# Shaping an antibody Fv against a DUF2555 protein

The target is a DUF2555 domain-containing protein from an unclassified Synechococcus: MSATPITPERLAAFDEAAIAELAQRLDDDDYPNPFEALQDWHLIRALAIHRPELARPYVHLVDQEPFDEE

The starting Fv, with residues labelled VH or VL and numbered sequentially along each chain: VH: EVQLVQSGAEVKKPGSSVKVSCKASGGTFRNSAISWVRQAPGQGLEWMGVILLIADRINYAQKFQGRVTITADESTSTAYMELSSLRSEDTAVYYCARLLEDSDEGPSWGQGTLVTVSS VL: NFMLTQPHSVSESPGKTVTISCTRSSGKKIGDSLQWYQQRPGSAPTTVIYEYKKRPSGVPDRFSGSIDSSSNSASLTISGLKTEDEADYYCQSMDLRKLYGVFGGGTKLTVL

Every structure and outcome here is a computed prediction, and none is a laboratory measurement.

## 1. VL p.Ser33Asn + p.Leu96Ser

VL Ser33 in CDR-L1 touches target Pro32. VL Leu96 in CDR-L3 meets target Tyr31, Asn33 and Pro34, while its backbone hydrogen-bonds to Asp29. Do these swaps raise, lower or preserve binding?

They raise predicted binding, and this variant becomes the parent. VL Asn33 still touches target Pro32, while VL Ser96 releases Pro34 and hydrogen-bonds to Tyr31's backbone. The pose shifts, and VL Lys28 bonds to the backbones of target Asp28 and Asp29. A small hydroxyl may suit this target loop, but neither swap can be credited alone.

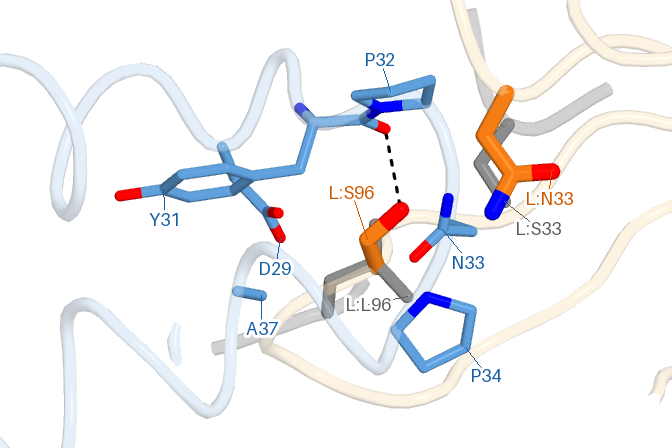
VL p.Ser33Asn + p.Leu96Ser beside target Tyr31, Pro32 and Asn33, with old side chains gray, new ones orange and target residues blue. Throughout, dashed lines are the polar contacts of just the one model drawn; the text counts only contacts that most of the models share.

## 2. VH p.Ala55Tyr

VH Ala55 in CDR-H2 rests against target Leu38. Does a tyrosine variant retain, exceed or fall short of the parent's binding?

It is predicted to fall short. The ring reaches target Leu38 and His42, but VL Ser96 loses packing and VH Arg57 approaches the similarly charged target Arg45. Bulk against this helix may unsettle the fit elsewhere.

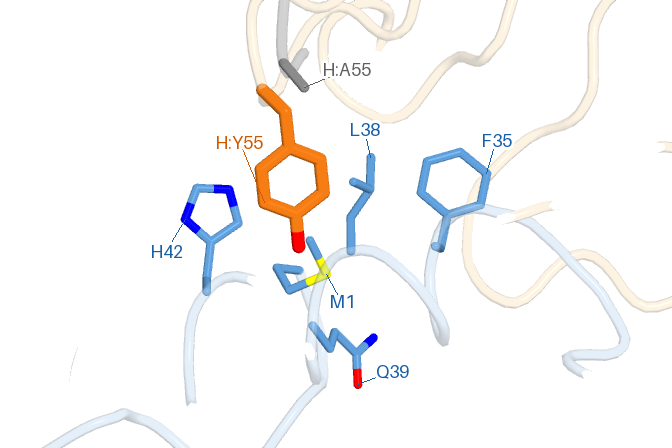
VH p.Ala55Tyr near target Leu38 and His42.

## 3. VH p.Leu99Ile + p.Asp102Glu

In CDR-H3, VH Leu99 contacts target Phe35, and VH Asp102 grazes target Met1. Would these swaps compromise the binder's hold?

Unlikely; the modelled hold stays about the same, and the parent is kept. VH Ile99 adds target Pro34, VH Glu102 finds no lasting partner, and VH Ala33 leaves target Phe35. These conservative changes may simply redistribute packing.

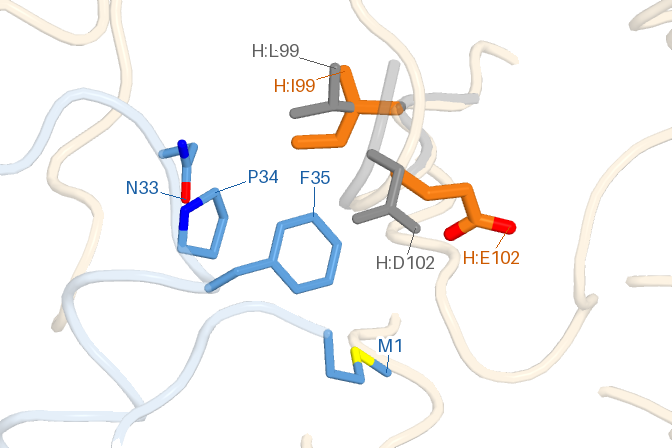
VH p.Leu99Ile + p.Asp102Glu with target Met1, Pro34 and Phe35.

## 4. VL p.Lys98Leu

VL Lys98 in CDR-L3 hydrogen-bonds through its backbone to target Asp29. Does binding get worse or better with leucine?

Worse, the prediction says. Leucine loses that bond and only brushes target Gln64. A positive charge plausibly suits this acidic neighbourhood better than a hydrocarbon does.

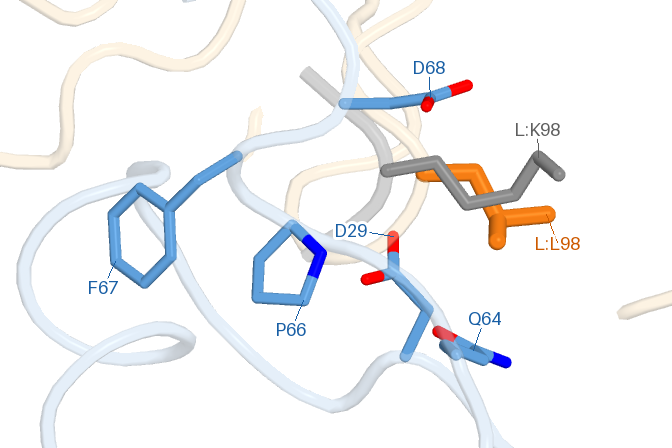
VL p.Lys98Leu near target Asp29, Gln64 and Asp68.

## 5. VH p.Glu101Met

VH Glu101 in CDR-H3 lies against target Phe35. Does methionine strengthen, weaken or preserve binding?

It roughly preserves computed binding, so the parent stays. Methionine keeps target Phe35 and adds Met1. Perhaps the aromatic ring needs only a stretch of side-chain carbons, which both residues supply.

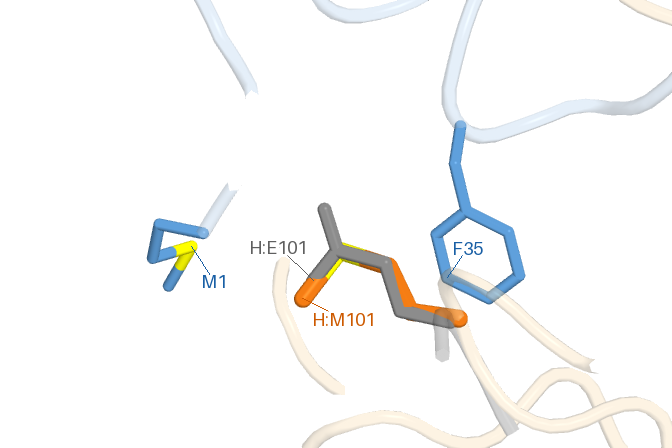
VH p.Glu101Met beside target Met1 and Phe35.

## 6. VH p.Ile54Met

VH Ile54 in CDR-H2 scarcely reaches target Leu38. Does the methionine variant match, exceed or trail the parent?

It about matches the parent's predicted binding and is not kept. The flexible side chain settles against target Phe35, which already has several partners and may gain little from another.

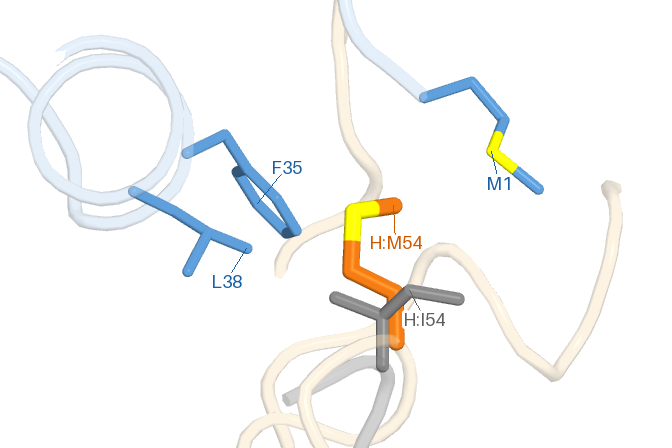
VH p.Ile54Met with target Phe35 and Leu38.

## 7. VH p.Leu100Ala

VH Leu100 in CDR-H3 makes glancing contact with target Phe35. Would trimming it to alanine loosen the hold?

Probably not; the expected hold is much the same, and the parent stands. Alanine also skims that ring, suggesting that leucine's extra carbons contribute little to the interface.

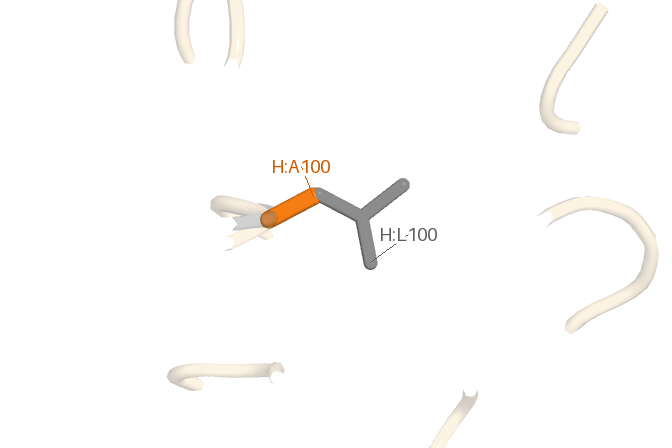
VH p.Leu100Ala, with no target residue near enough to draw.

## 8. VH p.Ala55Tyr + p.Glu101Met

VH Ala55 touches target Leu38, and VH Glu101 touches target Phe35. Is binding better or worse with both swapped?

Predicted binding is worse. VH Tyr55 again adds target His42, VH Met101 stays on Phe35, and VL Ser96 loses its bond to target Tyr31. Tyrosine is the likely cause, since it hurts alone whereas methionine alone is neutral.

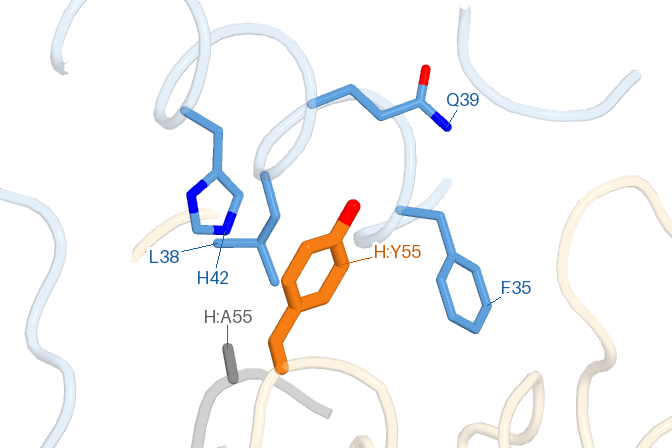
VH p.Ala55Tyr beside target Leu38, Gln39 and His42.

## 9. VL p.Asn33Tyr

VL Asn33 sits against target Pro32. Does tyrosine raise, lower or maintain binding?

It lowers modelled binding. The ring spreads across target Pro32, Asn33 and Pro34, and the pose shifts, undoing the bonds VL Lys28 gained earlier. The larger side chain may win its contacts by pushing the binder into a poorer position.

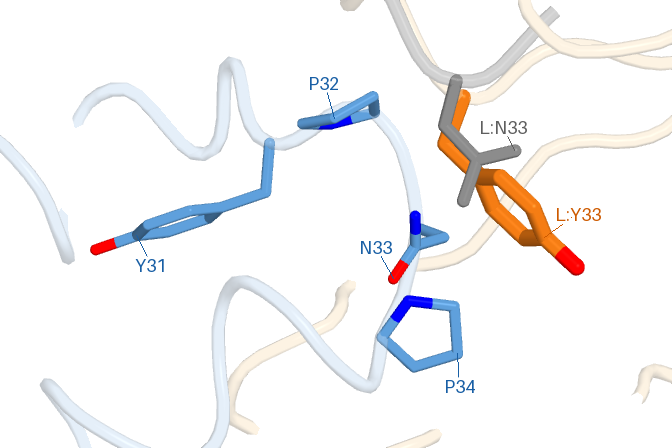
VL p.Asn33Tyr with target Pro32, Asn33 and Pro34.

## 10. VL p.Arg97Lys

VL Arg97 in CDR-L3 touches and hydrogen-bonds to target Leu26 and Asp29. Does the lysine variant retain, surpass or fall below the parent's binding?

It is predicted to retain it, and the parent continues. Lysine keeps target Asp29 but lets go of Leu26, so arginine's extra reach apparently adds little.

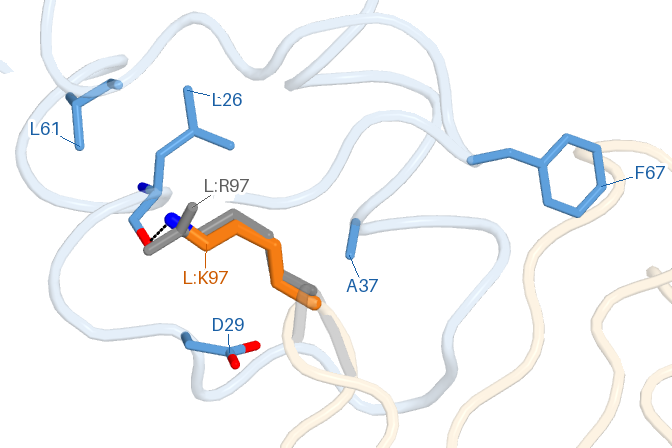
VL p.Arg97Lys near target Leu26 and Asp29.

## 11. VL p.Gly31Leu

VL Gly31 in CDR-L1 just brushes target Asp30. Is leucine likely to compromise the grip?

No; the computed grip hardly changes, and the swap is set aside. Leucine leans on target Asp30, while VL Lys28 loses target Asp29. A greasy side chain probably gains little beside a carboxylate.

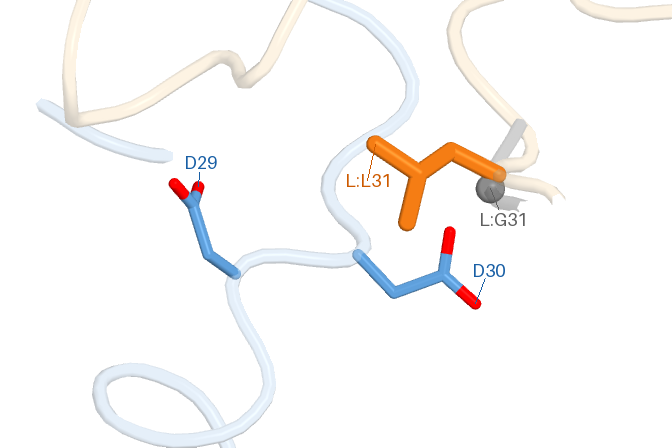
VL p.Gly31Leu beside target Asp29 and Asp30.

## 12. VL p.Ser96Tyr

VL Ser96 nestles against target Tyr31 and Asn33, bonding to Asp29 and to Tyr31's backbone. Does tyrosine make binding worse or better?

Worse, by prediction. It adds contact with target Pro34 and Ala37, and VL Arg97 forms a salt bridge with target Asp27, but the bond to target Tyr31 disappears. Broader contact seemingly cannot replace serine's close polar fit.

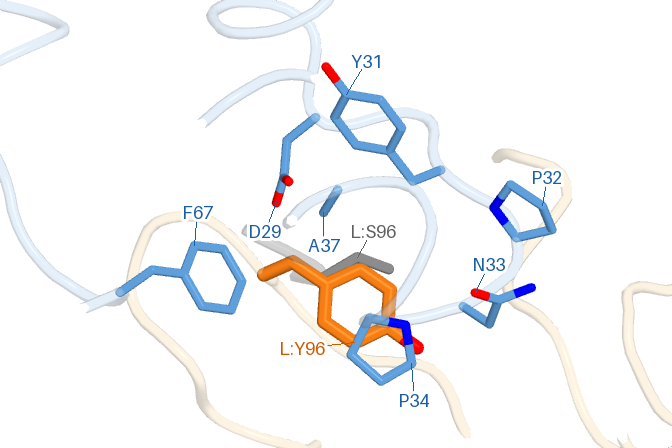
VL p.Ser96Tyr with target Tyr31, Pro34 and Ala37.

## 13. VL p.Gly31Ser

VL Gly31 has only its faint contact with target Asp30. Does serine increase, reduce or preserve binding?

It about preserves expected binding, leaving the parent in place. Serine skims target Asp29, Asp30 and Tyr31. VL Lys29 gains a salt bridge to target Asp30 as VL Lys28 loses Asp29, possibly an even trade.

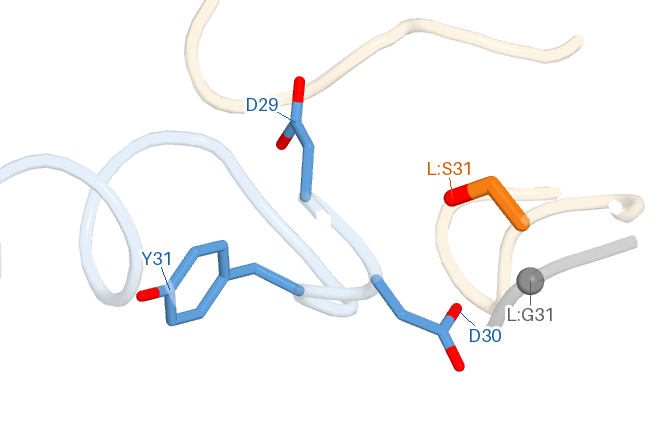
VL p.Gly31Ser near target Asp29, Asp30 and Tyr31.

## 14. VH p.Glu101Met + p.Asp104Arg

In CDR-H3, VH Glu101 meets target Phe35, while VH Asp104 has no stable partner on the target. Does this variant equal, exceed or fall short of the parent?

Its modelled binding is about equal, and neither swap is kept. VH Met101 stays against target Phe35, and VH Arg104 remains unengaged. Extra positive charge seems to offer little here, even against an acidic target.

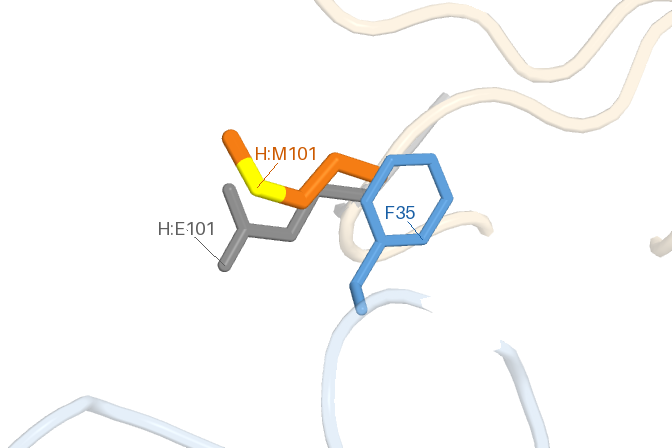
VH p.Glu101Met beside target Phe35.

## 15. VL p.Asn33Asp

VL Asn33 rests on target Pro32. Would the similarly shaped aspartate weaken the hold?

Yes, the predicted hold weakens. Aspartate keeps target Pro32 and adds a backbone-to-backbone bond with Tyr31, but VL Ser96 loses its packing against that tyrosine. Another negative charge near the target's acidic loop is a plausible penalty.

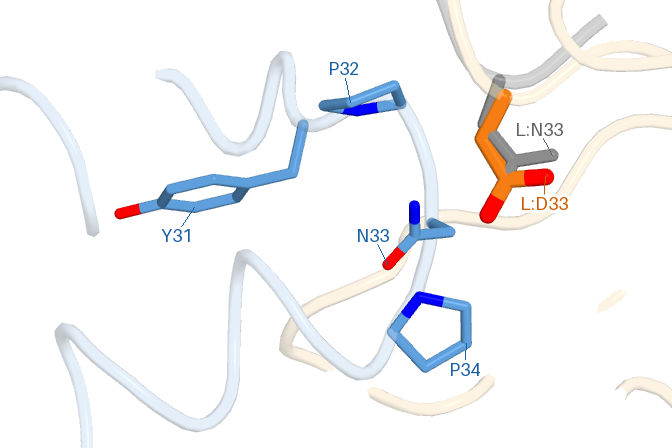
VL p.Asn33Asp with target Tyr31 and Pro32.

## 16. VL p.Arg97Tyr

VL Arg97 contacts target Leu26 and Asp29, with a hydrogen bond to each. Does binding get worse or better with tyrosine?

Better, according to the prediction, and this variant becomes the parent. The ring lies against target Leu26, Tyr31 and Trp41, its hydroxyl bonds to Arg45 and Leu61's backbone, and the backbone bond to Asp29 survives. The pose shifts, bringing VH Arg57 onto target Trp41 and framework VH Gln65 onto target Phe67.

Tyrosine probably succeeds by pairing aromatic packing with a polar tip, which neither arginine nor lysine does. VL Lys28 loses its bonds to target Asp28 and Asp29, so these appear dispensable.

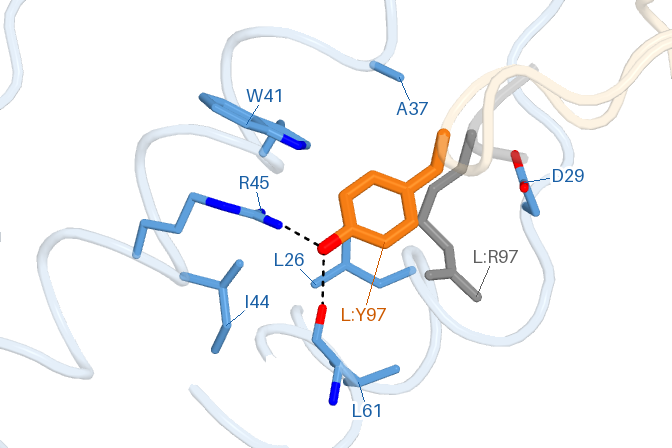
VL p.Arg97Tyr among target Leu26, Trp41, Arg45 and Leu61.

## 17. VH p.Glu101Met + VL p.Ser96Thr

VH Glu101 still touches target Phe35, and VL Ser96 now bonds to the backbones of both target Tyr31 and Asn33. Do these swaps raise, lower or preserve binding?

They lower computed binding. VH Met101 keeps target Phe35. VL Thr96 gains a bond to target Asp29 but loses those to Tyr31 and Asn33. Methionine's earlier neutrality points toward threonine as the cause.

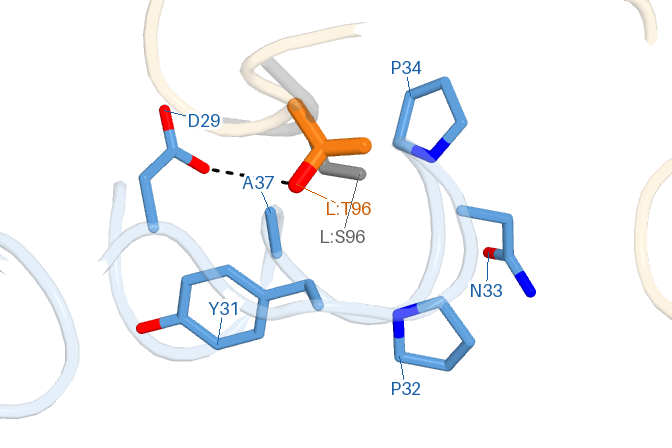
VL p.Ser96Thr near target Asp29, Tyr31 and Asn33.

## 18. VL p.Ser96Thr

VL Ser96 both touches and bonds to target Tyr31 and Asn33. With threonine alone, does the variant retain, exceed or fall short of the parent's binding?

It falls short in the prediction. Threonine again trades those bonds for one to target Asp29 and touches Pro34, while VL Tyr97 loses target Tyr31. Its extra methyl group probably keeps the hydroxyl from sitting where serine's does.

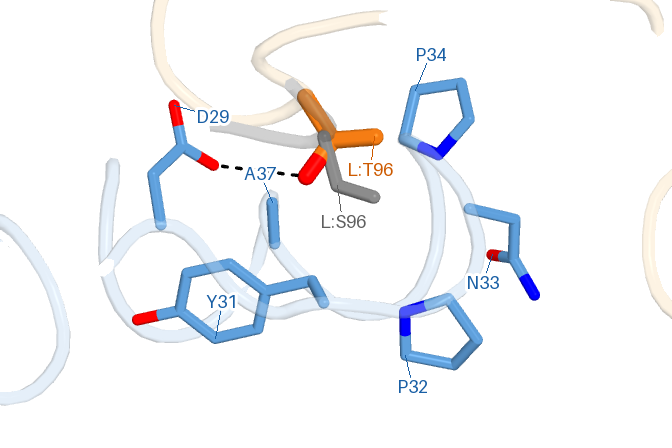
VL p.Ser96Thr beside target Asp29, Tyr31 and Pro34.

## What this target wants

The best design carries VL p.Ser33Asn + p.Leu96Ser + p.Arg97Tyr and is predicted to bind far better than the start: VH: EVQLVQSGAEVKKPGSSVKVSCKASGGTFRNSAISWVRQAPGQGLEWMGVILLIADRINYAQKFQGRVTITADESTSTAYMELSSLRSEDTAVYYCARLLEDSDEGPSWGQGTLVTVSS VL: NFMLTQPHSVSESPGKTVTISCTRSSGKKIGDNLQWYQQRPGSAPTTVIYEYKKRPSGVPDRFSGSIDSSSNSASLTISGLKTEDEADYYCQSMDSYKLYGVFGGGTKLTVL

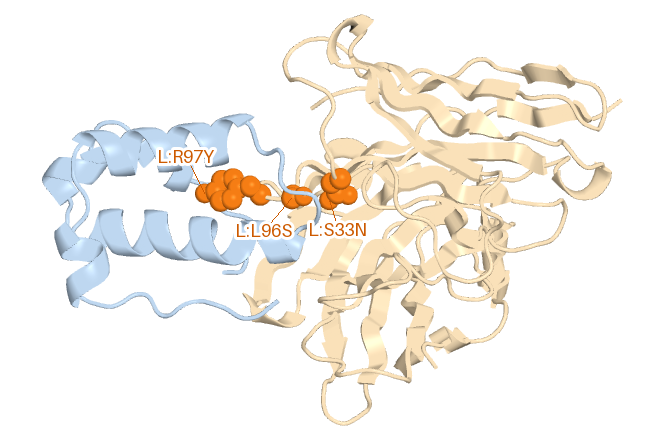
The whole final complex, with the target pale blue, the binder pale orange and side chains that differ from the start as orange spheres.

The predictions favor a CDR-L3 fitted closely to the target loop from Asp29 to Asn33. That means serine at VL 96 to bond with the loop's backbone, tyrosine at VL 97 to reach target Leu26, Trp41 and Arg45, and lysine over leucine at VL 98. At VL 33, they favor a modest, neutral side chain such as asparagine against target Pro32.

VH supplies packing around target Phe35 and Leu38 through its Ala33, Leu52, Leu99 and Glu101, and its Arg57 meets target Trp41. The swaps tried in CDR-H3, at VH 54 and at VL 31 bring no clear predicted gain.

The predictions disfavor tyrosine at VH 55 or VL 33, aspartate at VL 33, and added bulk at VL 96, even a single methyl. Each makes new contacts yet lowers modelled binding, so a new contact is best judged together with what it displaces.